# Designing a minibinder for holo-[acyl-carrier-protein] synthase

This site on holo-[acyl-carrier-protein] synthase poses a mixed chemical problem. Oily side chains lie beside acids and bases, and a neighboring loop offers both a tryptophan and polar backbone groups. A binder has to cover the greasy surface without leaving those charged and polar groups short of partners.

Every structure here is a model, and every effect on binding is a computed estimate that no experiment has tested.

Target sequence: MITGIGLDVIETERIAEKIQKEQGFRELIFAPEEVDYCEPKTHKYEHYAARFAAKEAFFKALGTGWTTGTAFNEIIVLGDENGKPELKLTGQTAATLQYLSLDKVKISLSHLKNIAAAVVVIED

Starting binder, 68 residues: MNSVKQIRFLLYEFYDIHKDDKDEAEYYFNQFEQVADELEALADSEELEDEIDELREDIDELRAIVNQ

Predicted complex (target, then binder):
Amino acid sequence: MITGIGLDVIETERIAEKIQKEQGFRELIFAPEEVDYCEPKTHKYEHYAARFAAKEAFFKALGTGWTTGTAFNEIIVLGDENGKPELKLTGQTAATLQYLSLDKVKISLSHLKNIAAAVVVIED
Amino acid sequence: MNSVKQIRFLLYEFYDIHKDDKDEAEYYFNQFEQVADELEALADSEELEDEIDELREDIDELRAIVNQ
């Protein structure tokens, strides 16, 4: 049973500008694992933007949105070689959202030079 | 856990990211208002309540800018 769906689309340049120009933005939004994944990529800001969109889509799918017990850098979006992105929770966010079965959170990402998109589906 | 200062930082960042899309900006203003409500329910000092009031004033100011 689907209990939530979230969709987000973001311009890659907006995320690129924040990472480049705003001290602290990257570390507050992205976990170290995500930084390590994205930084060596030729088109790194497309990868960052896709992960940002995924986190926004995730909070939209929850229906409660972002809460004081959650943080963007504690929601980690990891890709694999099969192109199946996965979501991992850490820190206080994992505790706050412990009711979620992460194997029932499905994510799809897409990105072009200028635009990144993410869809998150939460099942029960 | 984000502090009130970090939450205000995120408010301005998300505003700047989304300000050209009124519907998306309004979605986030409502999200930050919900966060302010949660913080107020947990507040245990006048200082923290004052910080939360400042966050609400920031939200109102930015919302007014988006809607002009």

The binder's first helix lies against target F25, L28, I29 and F52. Its second runs past target E56 and K60 to the loop carrying W66. Each design below is made from the best one so far, the working design, and compared with it.

## 1. What does D44R do in a binder loop?

Result: The predicted effect is strongly negative. Binder D44 has no lasting contact with the target, yet with arginine there the binder cannot be placed reliably. The contacts do not explain this, and D44 stays.

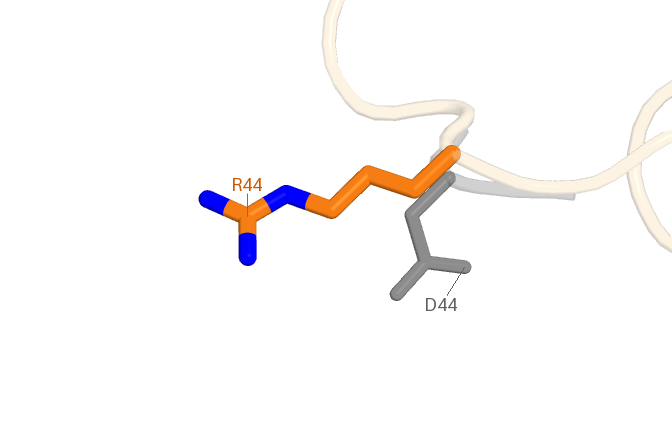
D44R overlaid on the earlier pose, with the old side chain gray and the new one orange; target residues, blue in close-ups, are too distant to appear. Only one of the repeated predictions is pictured each time, with dashes for its possible hydrogen bonds; the text goes by what most predictions agree on, which may be fewer bonds.

## 2. What happens with D16E and Q34E together?

Result: The pair has a large negative predicted effect and is dropped. In helix 1, binder D16 forms a salt bridge with target K18, while Q34 in helix 2 hydrogen-bonds to the backbone of target T64. The variant has no dependable binding geometry. Lengthening the first side chain or removing the second's hydrogen-bond donor could each be responsible.

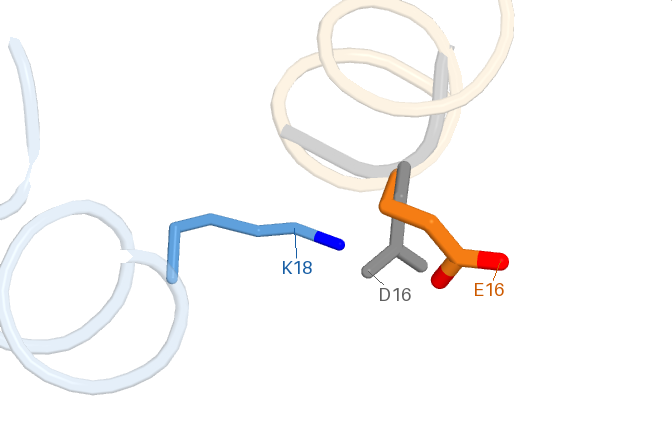
D16E overlaid on the earlier pose beside target K18.

## 3. How do L10F and F14L affect helix 1?

Result: Strongly negative, by prediction. Binder L10 rests against target L28 and W66, and binder F14 against target I29, F52 and F72. Exchanging them leaves the complex uncertain. Composition is unchanged, which suggests that the placement of each hydrophobic shape matters. Neither swap is kept.

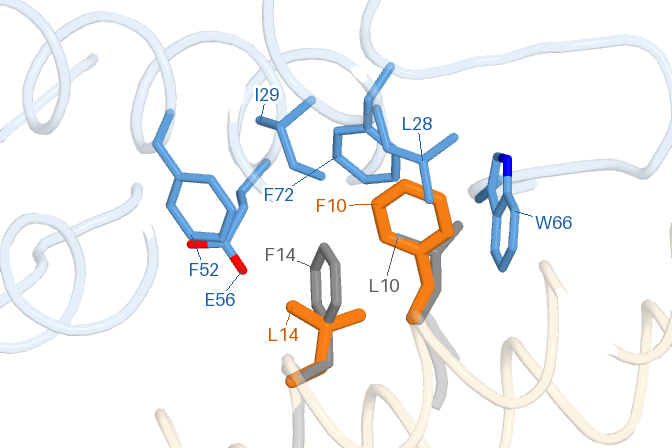
L10F and F14L overlaid on the earlier pose among target L28, I29, F52, E56, W66 and F72.

## 4. What does N2D do near the binder's N terminus?

Result: Its predicted effect is negative, so N2 stays. This loop asparagine only grazes target L28, W66, T70 and A71, and the aspartate version finds no reliable placement. A charge may be unwelcome beside those oily groups, though such light contacts are thin evidence.

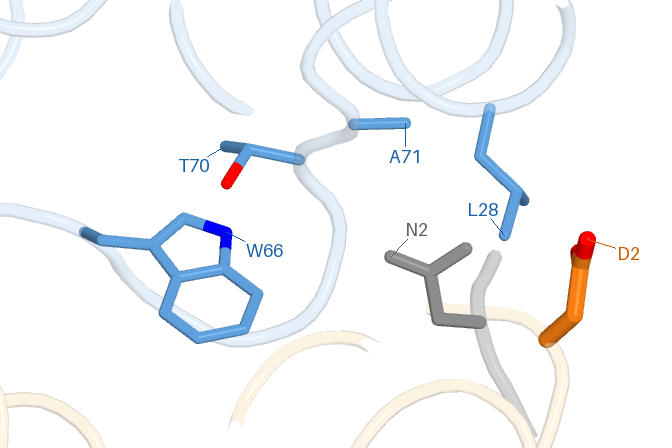
N2D with target L28, W66, T70 and A71.

## 5. Does D53A matter in helix 3?

Result: The predicted effect is about neutral. Neither side chain engages the target steadily. Binder Q31 picks up packing against target G65 without an evident benefit, and the working design is unchanged.

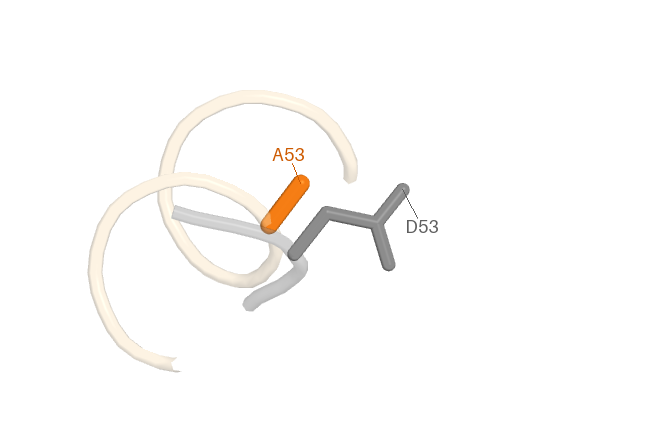
D53A, with no target residue near enough to show.

## 6. What comes of pairing Y27W with L48T?

Result: The predicted effect is positive, and both swaps enter the working design. In helix 2, binder Y27 leans on target K60, whereas the larger tryptophan also reaches target F59. Binder Q34 gains a hydrogen bond to the backbone of target W66.

Position 48, in helix 3, has no steady contact before or after. Extra aromatic packing is therefore a plausible explanation, but this design cannot separate the swaps.

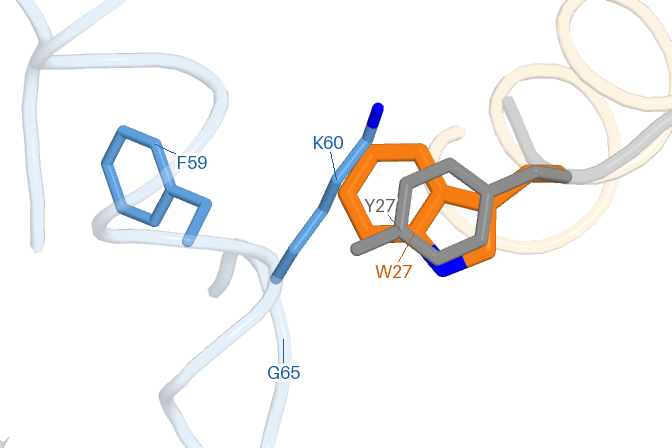
Y27W with target F59, K60 and G65.

## 7. How does Y28W fare in helix 2?

Result: Here the predicted effect is strongly negative. Binder Y28 packs against target E56 and hydrogen-bonds to it. With tryptophan, no trustworthy complex emerges. Losing the hydroxyl or fitting a larger ring may be costly in this sequence, and the swap is set aside.

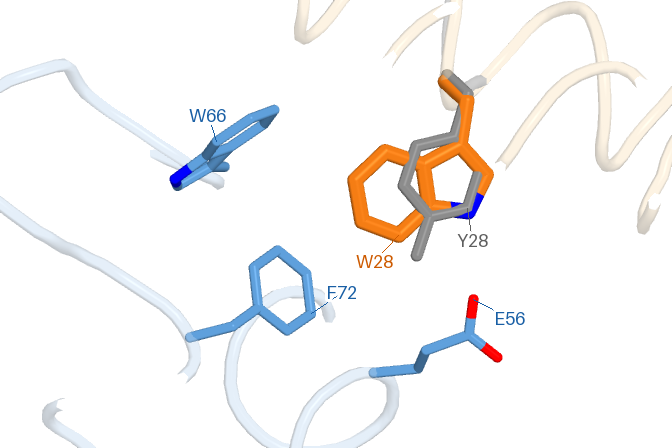
Y28W overlaid on the earlier pose near target E56, W66 and F72.

## 8. What do E24P and Y28I do together?

Result: The prediction is a large negative effect, and both are discarded. Binder E24 forms a salt bridge with target K60, although it also sits near the target acids D8 and E56. Proline removes that charge and may disturb helix 2, while isoleucine cannot reproduce the tyrosine's hydrogen bond to target E56. The variant's placement is uncertain, and either swap could be the cause.

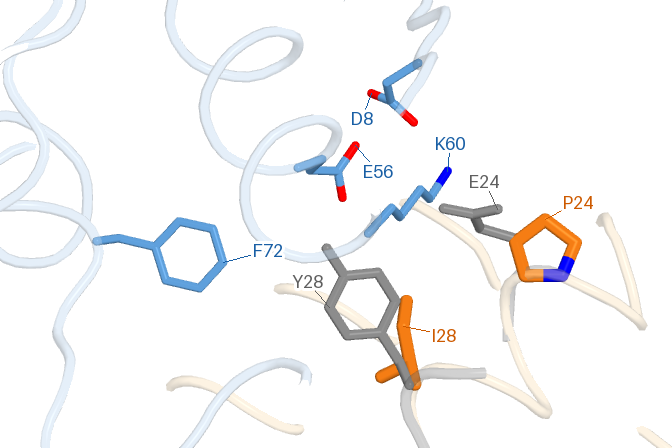
E24P and Y28I overlaid on the earlier pose with target D8, E56, K60 and F72.

## 9. What if E38Q removes a charge from helix 2?

Result: The swap is predicted to have a negative effect, so E38 stays. Both residues pack against target T67 and T68 and hydrogen-bond to the latter's side chain and backbone. The charge may contribute, but the unchanged contacts offer no explanation.

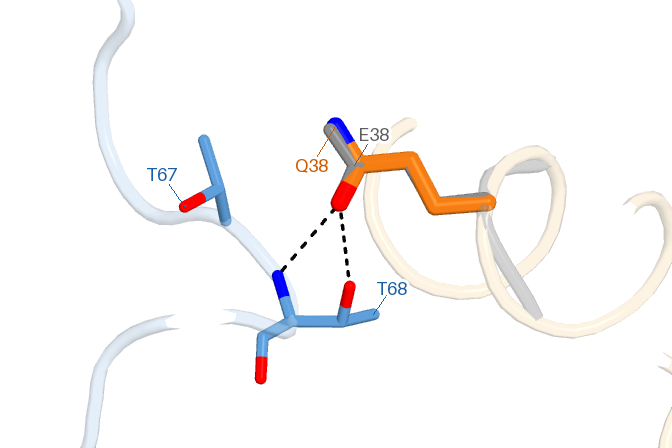
E38Q beside target T67 and T68.

## 10. What does trimming a side chain with L42A do?

Result: A positive predicted effect brings A42 into the working design. Neither leucine nor alanine at this helix 2 position keeps contact with the target. The benefit may arise within the binder, since the interface does not account for it.

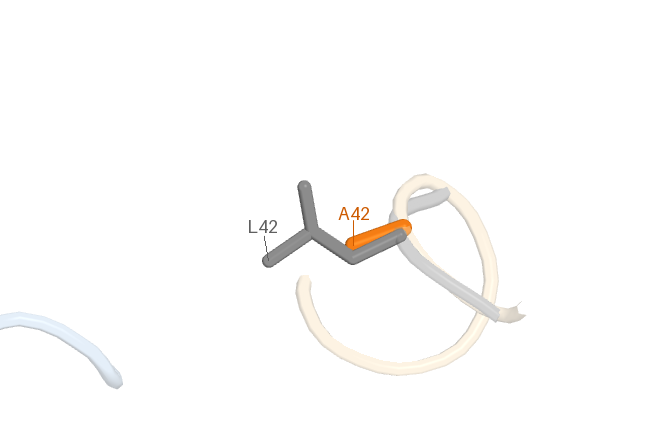
L42A, with no target residue within drawing range.

## 11. How does Y28M change things?

Result: The effect is predicted to be strongly negative, and the swap is rejected. Flexible methionine replaces the binder tyrosine that packs and hydrogen-bonds at target E56, and the model no longer settles on a credible complex. This position may need a broad, rigid ring.

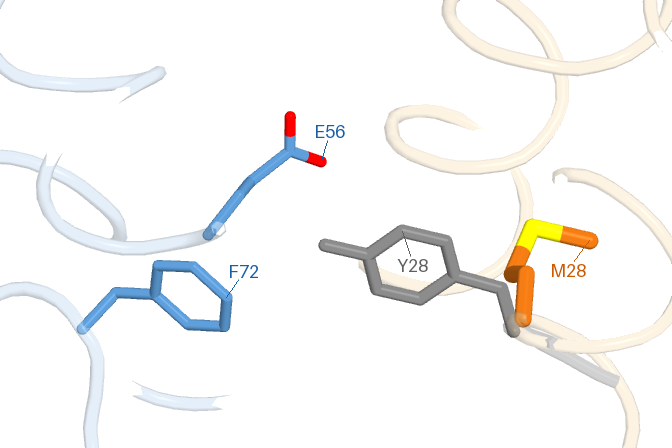
Y28M overlaid on the earlier pose beside target E56 and F72.

## 12. What follows from the charge reversal E13R?

Result: A strongly negative predicted effect leaves E13 in place. This helix 1 glutamate lies against target K18 and F25 and forms a salt bridge with the lysine. Arginine would turn that attraction into repulsion, a likely reason the variant cannot be positioned with confidence.

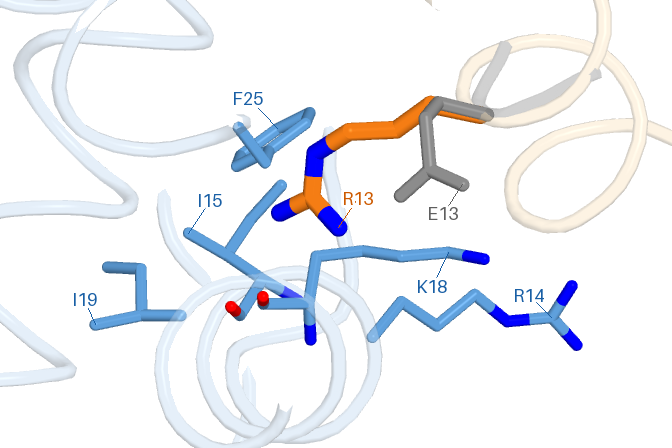
E13R overlaid on the earlier pose with target R14, I15, K18, I19 and F25.

## 13. What happens when V35Q adds a polar group to helix 2?

Result: The predicted effect is positive, and Q35 is carried forward. Binder V35 packs against target W66, T67 and T68. Glutamine still touches target W66 and T68, and adds hydrogen bonds to the backbone of target W66 and T67. Its amide probably satisfies loop groups that valine can only cover.

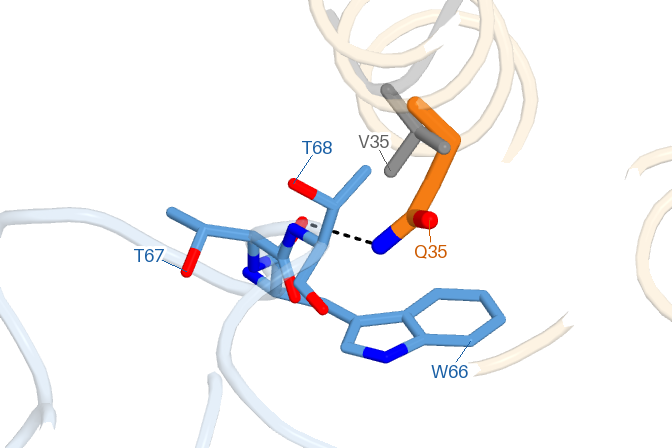
V35Q against target W66, T67 and T68.

## 14. How does E24Y play out?

Result: Negative, in the prediction, so E24 stays. Tyrosine replaces the close approach of like charges with hydrogen bonds to target D8 and E56, and packs against target D8 and K60. However, the salt bridge to that lysine disappears, as does binder Q34's bond to the target W66 backbone. These losses may outweigh the relief from repulsion.

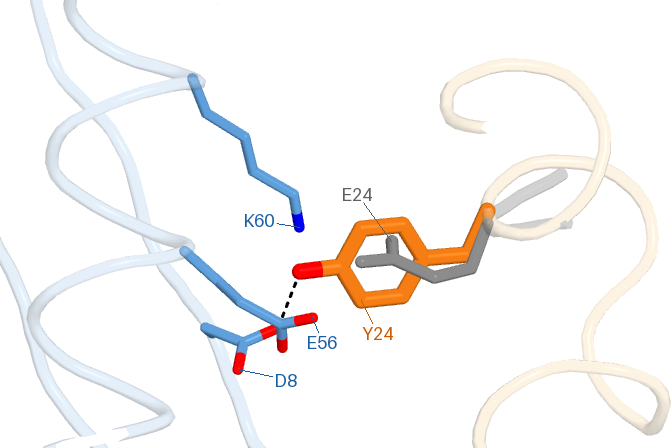
E24Y among target D8, E56 and K60.

## 15. What does Y28W do in the current working design?

Result: This time the predicted effect is positive, and W28 is kept. Tryptophan gives up the hydrogen bond to target E56 but still packs there, and extends to target F59 and F72. Binder I17 also gains contact with target I10.

Broader aromatic packing seems to repay the lost bond. Only L42A and V35Q distinguish this sequence from design 7, so one or both apparently change how the ring is accommodated, though the contacts do not show how.

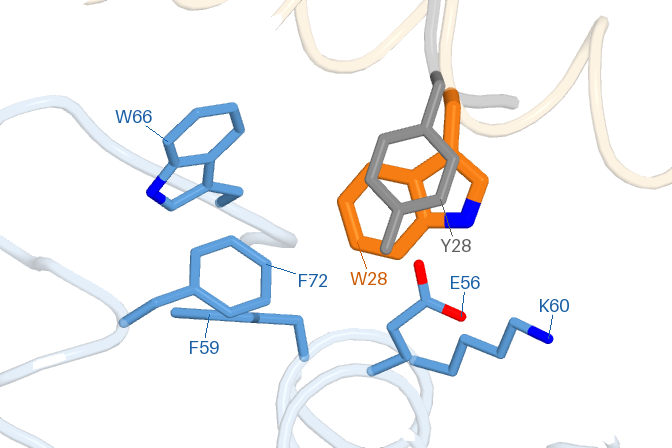
Y28W with target E56, F59, K60, W66 and F72.

## 16. What is the effect of F32L with Q34D?

Result: Together these helix 2 swaps have a negative predicted effect and are dropped. Leucine retains the phenylalanine's contact with target W66. Aspartate loses the glutamine's bonds to the target T64 and W66 backbone and only brushes target T68.

Neighboring contacts shift too. Binder W27 gains target G65, binder W28 trades target F59 for W66, binder I17 leaves target I10, and binder Q35 loses its bond to target T67. Reduced hydrogen bonding to the loop may explain the outcome, but neither swap is tested alone.

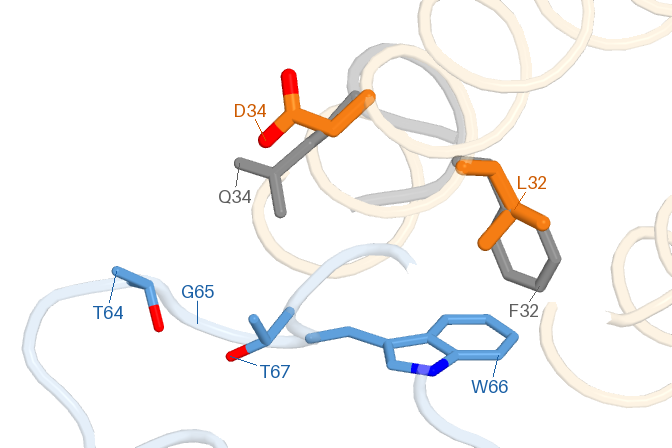
F32L and Q34D beside target T64, G65, W66 and T67.

## 17. What if W27E replaces a ring with an acid?

Result: The predicted effect is large and negative, so W27 remains. Binder W27 rests on target F59 and K60. Glutamate could in principle pair with that lysine, but it makes no lasting contact, and binder W28 loses target F59 as well. This patch appears to favor a ring over a complementary charge.

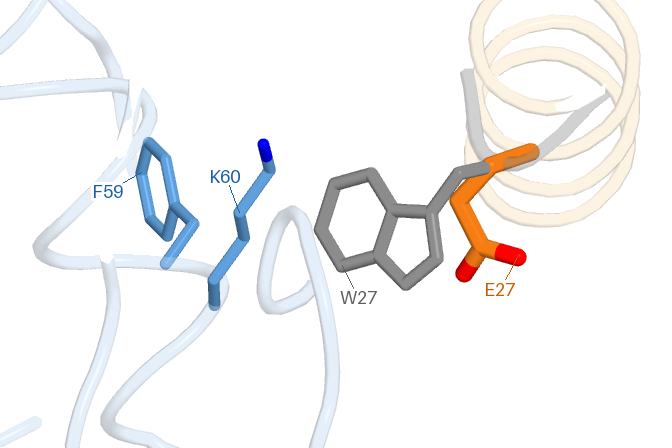
W27E near target F59 and K60.

## 18. How do F9L and Q31I fare together?

Result: Their predicted effect is strongly negative, and neither is kept. In helix 1, binder F9 covers target Q23, G24, F25 and L28, a patch that leucine scarcely reaches. In helix 2, binder Q31 packs against target W66 and bonds to its backbone, while isoleucine holds no steady contact.

Binder Q35 and L39 also lose target T68, and Q35 loses its bond to target T67. New packing of binder L10 on target I29 and binder F14 on target E56 evidently does not compensate. Either swap could drive the loss.

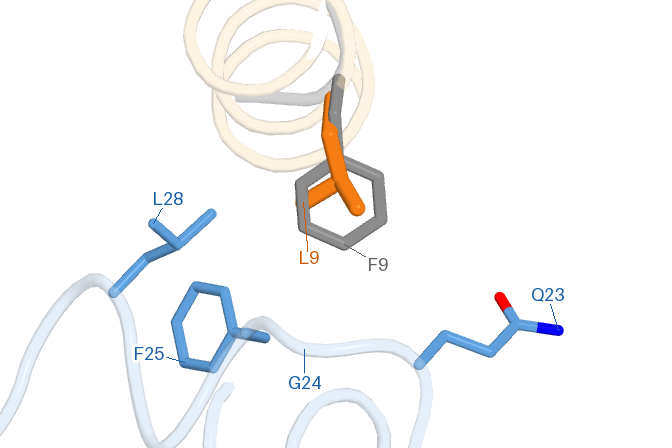
F9L with target Q23, G24, F25 and L28.

## What the predictions favor

The best design overall is design 15, carrying Y27W, Y28W, V35Q, L42A and L48T. Their combined predicted effect relative to the start is strongly positive, and the interface is modeled with confidence.

Final binder: MNSVKQIRFLLYEFYDIHKDDKDEAEWWFNQFEQQADELEAAADSEETEDEIDELREDIDELRAIVNQ

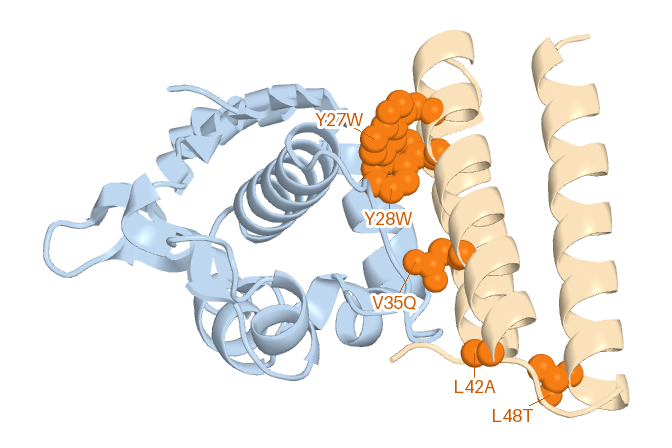
The final complex, with the target pale blue, the binder pale orange and side chains that differ from the start as orange spheres.

On helix 1, the predictions favor shaped hydrophobic residues: binder F9, L10, F14 and I17 over the target surface around F25, L28, I29 and F52. Acids line the edge, with binder E13 and D16 meeting target K18, binder D20 meeting target R14, and binder E24 meeting target K60.

On helix 2, they favor large aromatics at positions 27 and 28, beside target F59, although tryptophan at 28 depends on the surrounding sequence. Along the target's T64 to T68 loop, they favor hydrogen-bonding side chains: glutamines at binder 31, 34 and 35, and glutamate at 38.

The models argue against a positive charge at binder 13, an acid at 27, a non-aromatic residue at 28 and giving up the acid at 24. Acids at 34 are also suspect, though they appear only in paired swaps. Positions outside the interface deserve care too, since changes at 42 and 44 move the prediction without any steady target contact to explain it.